# Reading a nanobody's interface with a biotin carrier protein

A lysine flanked by two methionines is the landmark of this binding site. It is where biotin attaches to our target, the biotin carboxyl carrier protein subunit of bacterial acetyl-CoA carboxylase.

The target sequence: MADTKICSDISGSIWKVLVNIGDKIEAEVPLVILESMKMEIPVVSSDPGVVVEIYVAVGDAVAEGDPILLIRE

The starting binder, a 121-residue nanobody: QVQLQESGGGLVQAGGSLRLSCAASGRTDSIVVMGWFRQAPGKEREFVAAILVKYGTTNYADSVKGRFTISRDNAKNTVYLQMNSLKPEDTAVYYCAALVVGHGFGESEYWGQGTQVTVSS

In silico complex, binder last:
């Protein structure tokens, strides 16, 4: 059992949150939509798992490296 | 530095299809996202589609979902926009864009010159 923190690769603001705590998620599917330079950019996990924690809400600013989700594999 | 070159625009009848290409050159290994925007005369540039370079995951504006498909050729650093079921309201200059991230020292956005798509009724 391993917890993996999903962090933003880029700065921007949270446009949508597509998951809830407890959701089972697949690798490489959109979990959050980030807006940067007016692009609507999906944030994904490299591995499947269960959403344990969500650190962000719609409208939040994030910087490169900021945590977005915690996933338990 | 990244250079982007679009191609594939043109005149097409409503209901038709076009495929746009965007070739990236330069320091392409730092690109994290590529995408397409469009701008009709007198309107603001609007988001169309994006693709994550690493994972290939895509996202689309609601106005084009189900009609447009963004894809990427990993070997050629080229992104495509397949546009099906075109409507006159899709008439615009289409711009390729890339987002580059540099080690926490900032982000750089790069834009192509644009390619005209005209959809006649």
């Amino acid at each position: 059992m391993a917890d993996t923190k999903i962090c933003s690769d880029i700065s921007g603001s949270i446009w949508k949150v597509l998951v809830n705590i407890g959701d089972k998620i697949e690798a490489e599917v959109p979990l959050v939509i980030l807006e940067s330079m007016k692009m609507e950019i999906p944030v994904v996990s490299s591995d499947p798992g269960v959403v344990v924690e969500i650190y962000v809400a719609v409208g939040d600013a994030v910087a490169e490296g900021d945590p977005i989700l915690l996933i338990r594999e | 530095q990244v250079q982007l070159q679009e191609s594939g625009g043109g005149l097409v009848q409503a209901g038709g299809s076009l495929r746009l290409s965007c070739a990236a050159s330069g320091r392409t290994d730092s690109i994290v996202v590529m995408g397409w925007f469009r701008q009709a005369p007198g309107k603001e540039r609007e988001f169309v589609a994006a693709i994550l370079v690493k994972y290939g995951t895509t996202n689309y504006a609601d106005s084009v979902k189900g009609r447009f498909t963004i894809s990427r050729d990993n070997a050629k650093n080229t992104v495509y926009l397949q546009m099906n079921s075109l409507k006159p309201e899709d008439t615009a200059v289409y711009y390729c864009a890339a987002l580059v991230v540099g080690h926490g020292f900032g982000e750089s956005e790069y834009w192509g010159q644009g390619t005209q798509v005209t959809v006649s009724s």

All structures and binding effects here are computed, and none has been tested experimentally. Numbering runs sequentially along each chain rather than by an antibody scheme. Each variant is built on and compared with the reference, the best design so far.

1. Does p.Gly35Arg/p.Leu99Tyr improve binding to the target? No, predicted binding is far worse. In the reference, Gly35 of CDR1 grazes target Met39, while Leu99 of CDR3 rests against target Ile10 and Met37. The variant has no reliable placement on the target. Two bulkier side chains may crowd this hydrophobic patch, though their effects cannot be separated.

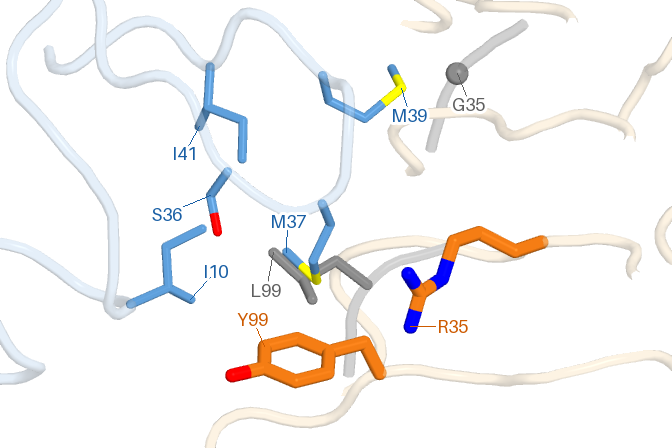
The p.Gly35Arg/p.Leu99Tyr substitutions near target Ile10, Met37 and Met39, with old side chains gray, new ones orange and target residues blue. In every panel, a dashed line is a polar contact in that particular model; the text counts only contacts that most of the models share.

2. What is the impact of p.Thr57Ile/p.Leu99Ala on binding strength? Modeled strength falls sharply, and no convincing complex forms. Thr57 of CDR2 normally hydrogen-bonds to the backbone of target Glu28 and nestles against target Pro30, Pro42 and Val44. Isoleucine lacks threonine's hydroxyl and alanine lacks leucine's reach, so either could contribute.

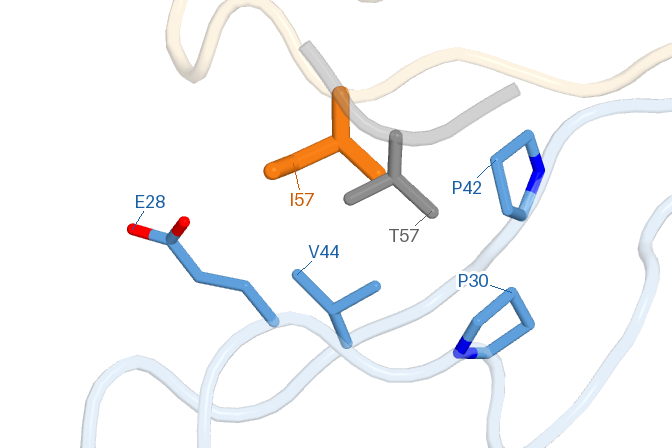
The p.Thr57Ile substitution beside target Glu28, Pro30, Pro42 and Val44.

3. Would p.Tyr55Glu/p.Asn59Asp bind more weakly than the reference, or more strongly? Much more weakly, the prediction says. In the reference's CDR2, Tyr55 lies against target Glu28, Val44 and Ser46, while Asn59 hydrogen-bonds to the backbone of target Glu40 and touches Pro42. The variant cannot be placed with confidence, plausibly because its new negative charges face those glutamates.

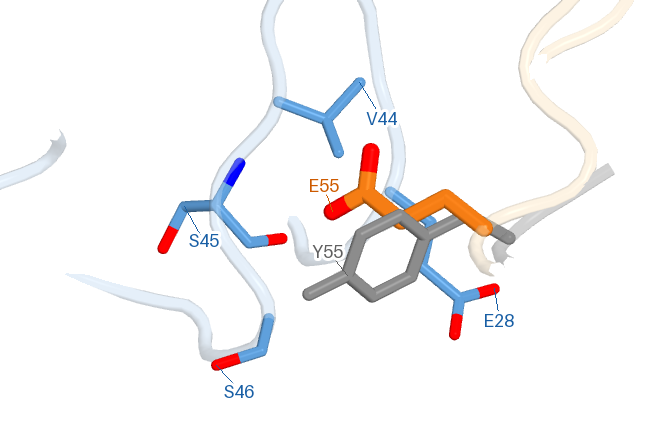
The p.Tyr55Glu substitution, overlaid on the reference pose, near target Glu28, Val44 and Ser46.

4. Does p.Tyr55Phe give better affinity than the reference has? No, predicted affinity is about equal, so the starting design stays. Phenylalanine keeps the contacts with target Glu28, Val44 and Ser46, suggesting that the ring does the work and the hydroxyl adds little.

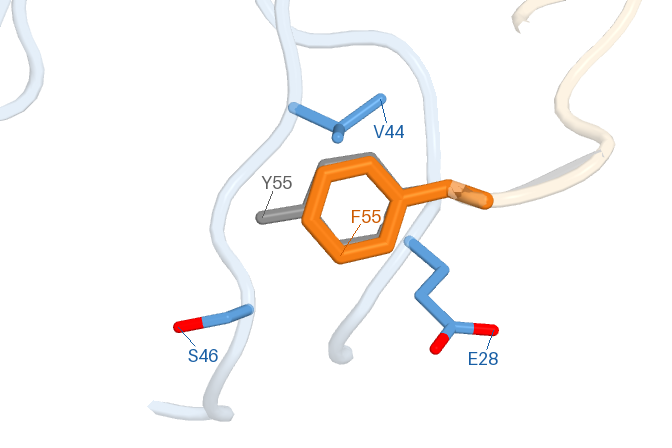
The p.Tyr55Phe substitution beside target Glu28, Val44 and Ser46.

5. Does p.Ala98Tyr improve binding? No, it is computed to be roughly neutral and is not kept. Ala98 of CDR3 only brushes target Met37 and Met39, and tyrosine, despite its size, finds no lasting contact with the target.

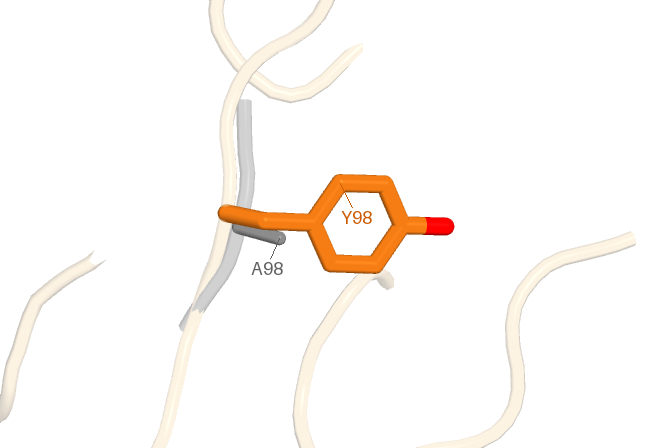
The p.Ala98Tyr substitution, with no target residue close enough to draw.

6. How does p.Gly102Ser affect binding strength? Predicted strength increases, and this variant becomes the reference. Neither residue at this CDR3 position touches the target consistently, and the only new feature puts binder Glu107 near the like-charged target Glu64. The contacts do not explain the gain, though serine might make the loop less flexible.

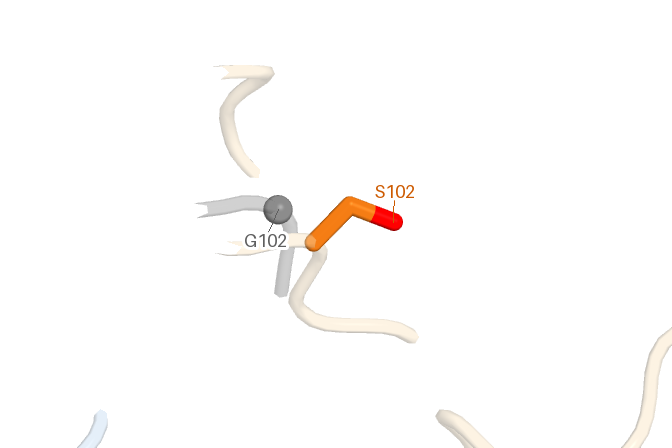
The p.Gly102Ser substitution, with no target residue within drawing range.

7. Would p.Asn59Arg/p.Glu109Asp weaken or strengthen binding? It is expected to weaken it greatly, leaving no dependable bound arrangement. Arginine may be too long to reproduce Asn59's hydrogen bond to the backbone of target Glu40. In CDR3, aspartate shortens a side chain that leans on target Met37, which could also hurt.

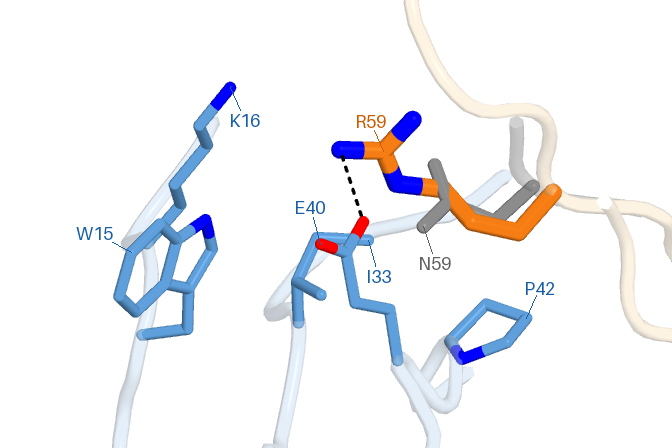
The p.Asn59Arg substitution among target Lys16, Ile33, Glu40 and Pro42.

8. Does p.Ala97Asn/p.Glu107Arg offer better affinity than the reference? No, modeled affinity is far poorer, and the binder's position becomes uncertain. In the reference's CDR3, Ala97 skims target Met39, while Glu107 contacts target Ile10 and hydrogen-bonds to both the backbone and side chain of Ser11. Arginine might suit nearby target Glu64, but its side chain cannot accept hydrogen bonds as glutamate does. Asn97 may share the blame.

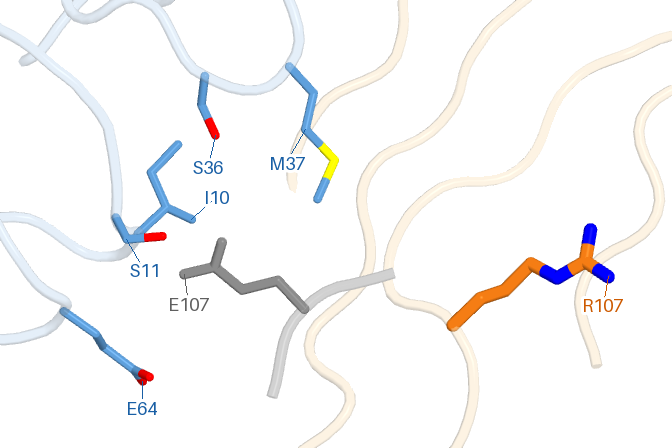
The p.Glu107Arg substitution, overlaid on the reference pose, near target Ile10, Ser11 and Glu64.

9. Does p.Leu99Ala/p.Val101Arg improve binding? No, predicted binding is worse. Ala99 hardly reaches target Ile10 and Met37, and CDR3's Arg101 trades valine's contact with Ile10 for glancing ones with target Asp9 and Glu64. Binder Val32 picks up target Asp9 and Ile10, but Glu107 loses Ile10 and its hydrogen bonds to target Ser11. The hydrophobic pair probably helps seat the loop.

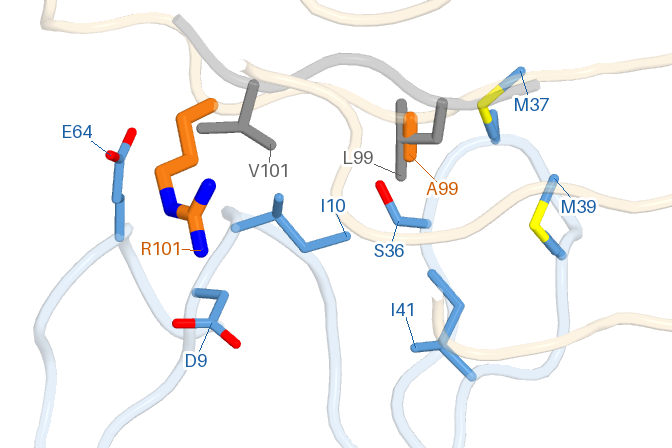
The p.Leu99Ala/p.Val101Arg substitutions near target Asp9, Ile10, Met37 and Glu64.

10. What does p.Thr58Leu/p.Asn59Ile do to binding strength? Computed strength drops steeply, with no trustworthy complex. Thr58 of CDR2 has only marginal contact with target Pro30 and Pro42. Losing Asn59's amide, which suits the backbone of target Glu40, seems the likelier cause, although it is not isolated here.

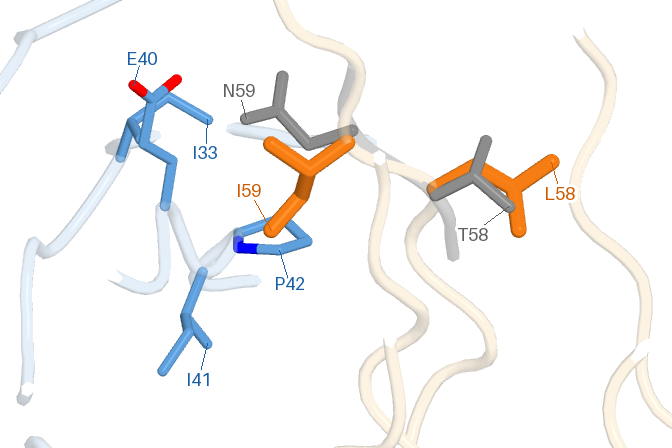
The p.Thr58Leu/p.Asn59Ile substitutions, overlaid on the reference pose, near target Ile33, Glu40 and Pro42.

11. Would p.Leu52Val bind more weakly or more strongly? More weakly, by prediction. Leu52 of CDR2 spans target Pro42 and Val44, whereas valine reaches only Pro42. Both side chains are hydrophobic, so length appears to matter.

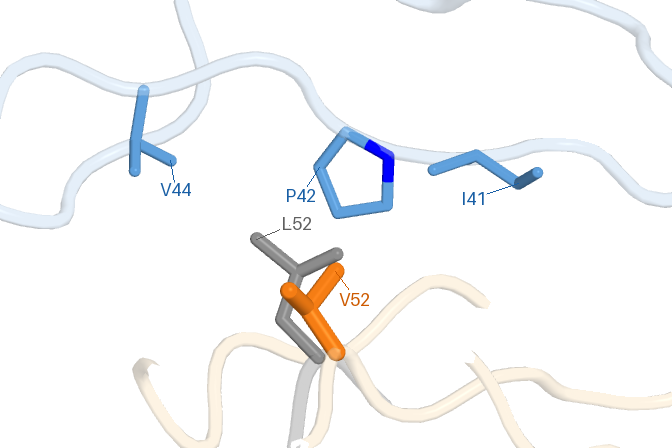
The p.Leu52Val substitution beside target Ile41, Pro42 and Val44.

12. Does p.Val33Ile give better affinity than the reference has? No, predicted affinity is far poorer. Both residues sit against target Met39 and Ile41, so the contacts leave the drop unexplained. Perhaps this CDR1 position is too snug for an extra carbon.

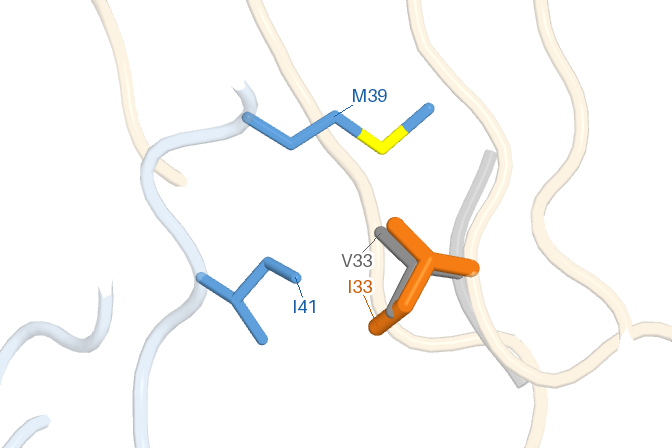
The p.Val33Ile substitution beside target Met39 and Ile41.

13. Does p.Tyr55Phe/p.Glu109Leu improve binding? Yes, modeled binding improves, and both substitutions join Ser102 in the new reference. Phe55 still meets target Glu28, Val44 and Ser46, Leu109 still meets target Met37, and binder Glu107 is no longer close to target Glu64. Since p.Tyr55Phe alone is neutral in the starting design, Leu109 is the likely contributor, plausibly because leucine suits a greasy methionine better than a charged residue does.

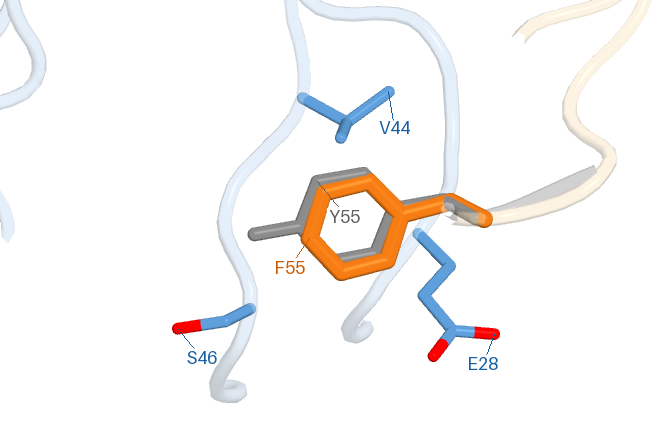
The p.Tyr55Phe substitution of this pair, beside target Glu28, Val44 and Ser46.

14. What is the impact of p.Phe105His on binding strength? Predicted strength is essentially unaffected, and the reference stands. Neither ring at this CDR3 position engages the target steadily. Shifts elsewhere may cancel out: binder Asn59 gains target Ile33 and binder Asp62 forms a salt bridge with target Lys16, while binder His103 loses its hydrogen bond to target Glu64 and Glu107 its packing against target Ser11.

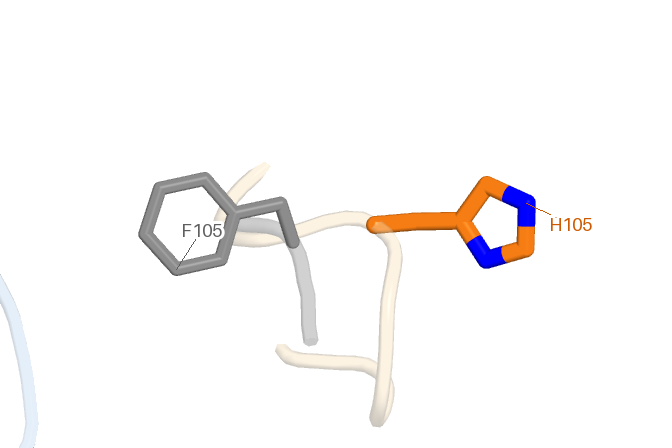
The p.Phe105His substitution, with no target residue near enough to show.

15. Would p.Thr57Tyr/p.Glu107Val weaken or strengthen binding? Much weaker binding is expected, and no credible placement emerges. Tyrosine may be too large for threonine's niche by the backbone of target Glu28, and valine's side chain cannot hydrogen-bond to target Ser11. Either change could be responsible.

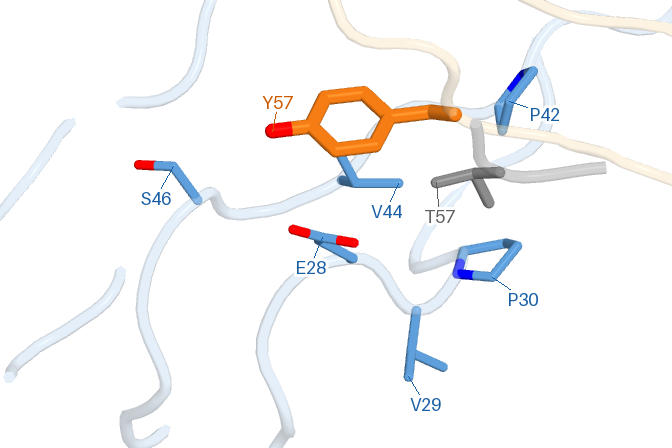
The p.Thr57Tyr substitution among target Glu28, Pro30, Pro42 and Val44.

16. Does p.Gly35Ser/p.Leu52Arg offer better affinity than the reference? No, computed affinity is poorer. Arg52 forms a salt bridge with target Asp9 and a hydrogen bond to the backbone of target Pro42, but gives up leucine's fit against Pro42 and Val44. Target Met39 gains contact with binder Ser35, Leu99 and Leu109 while losing Val33, and binder Glu107 again approaches target Glu64. The new interactions apparently fail to repay the losses, though neither substitution is tested alone.

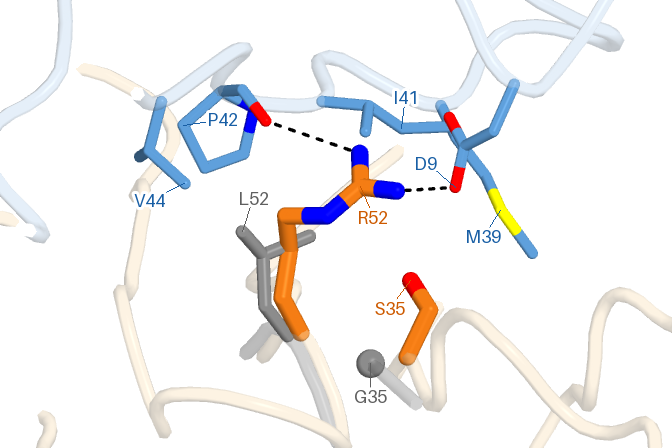
The p.Gly35Ser/p.Leu52Arg substitutions near target Asp9, Met39, Pro42 and Val44.

The best design overall is variant 13, carrying p.Tyr55Phe/p.Gly102Ser/p.Glu109Leu. It is predicted to bind far better than the starting nanobody, with moderate confidence in the modeled interface.

Its sequence: QVQLQESGGGLVQAGGSLRLSCAASGRTDSIVVMGWFRQAPGKEREFVAAILVKFGTTNYADSVKGRFTISRDNAKNTVYLQMNSLKPEDTAVYYCAALVVSHGFGESLYWGQGTQVTVSS

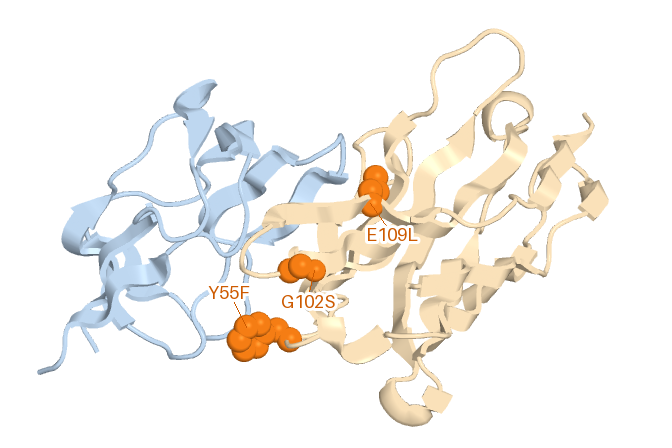
The whole final complex, with the target pale blue, the binder pale orange and the side chains changed by p.Tyr55Phe/p.Gly102Ser/p.Glu109Leu as orange spheres.

For this target, the predictions favor hydrophobic side chains of well-matched size. Binder Val33 and framework Phe37 and Phe47 cover the target stretch from Lys38 to Ile41, with Leu109 against neighboring Met37. Leu99 and Val101 meet target Ile10, Leu52 spans target Pro42 and Val44, and an aromatic ring at binder position 55 covers target Glu28, Val44 and Ser46.

They also favor keeping the binder's polar anchors: Thr57 and Asn59 for the target backbone at Glu28 and Glu40, and Glu107 for target Ser11. Every variant replacing one fares far worse, though always with a second substitution present. Serine is preferred to glycine at binder position 102, even without direct contact.

What the predictions discourage is extra bulk at binder position 33 and a shorter side chain at 52. Less certainly, they argue against enlarging Gly35, facing the target's glutamates with acidic CDR2 residues, and trading fitted hydrophobic contacts for charged ones.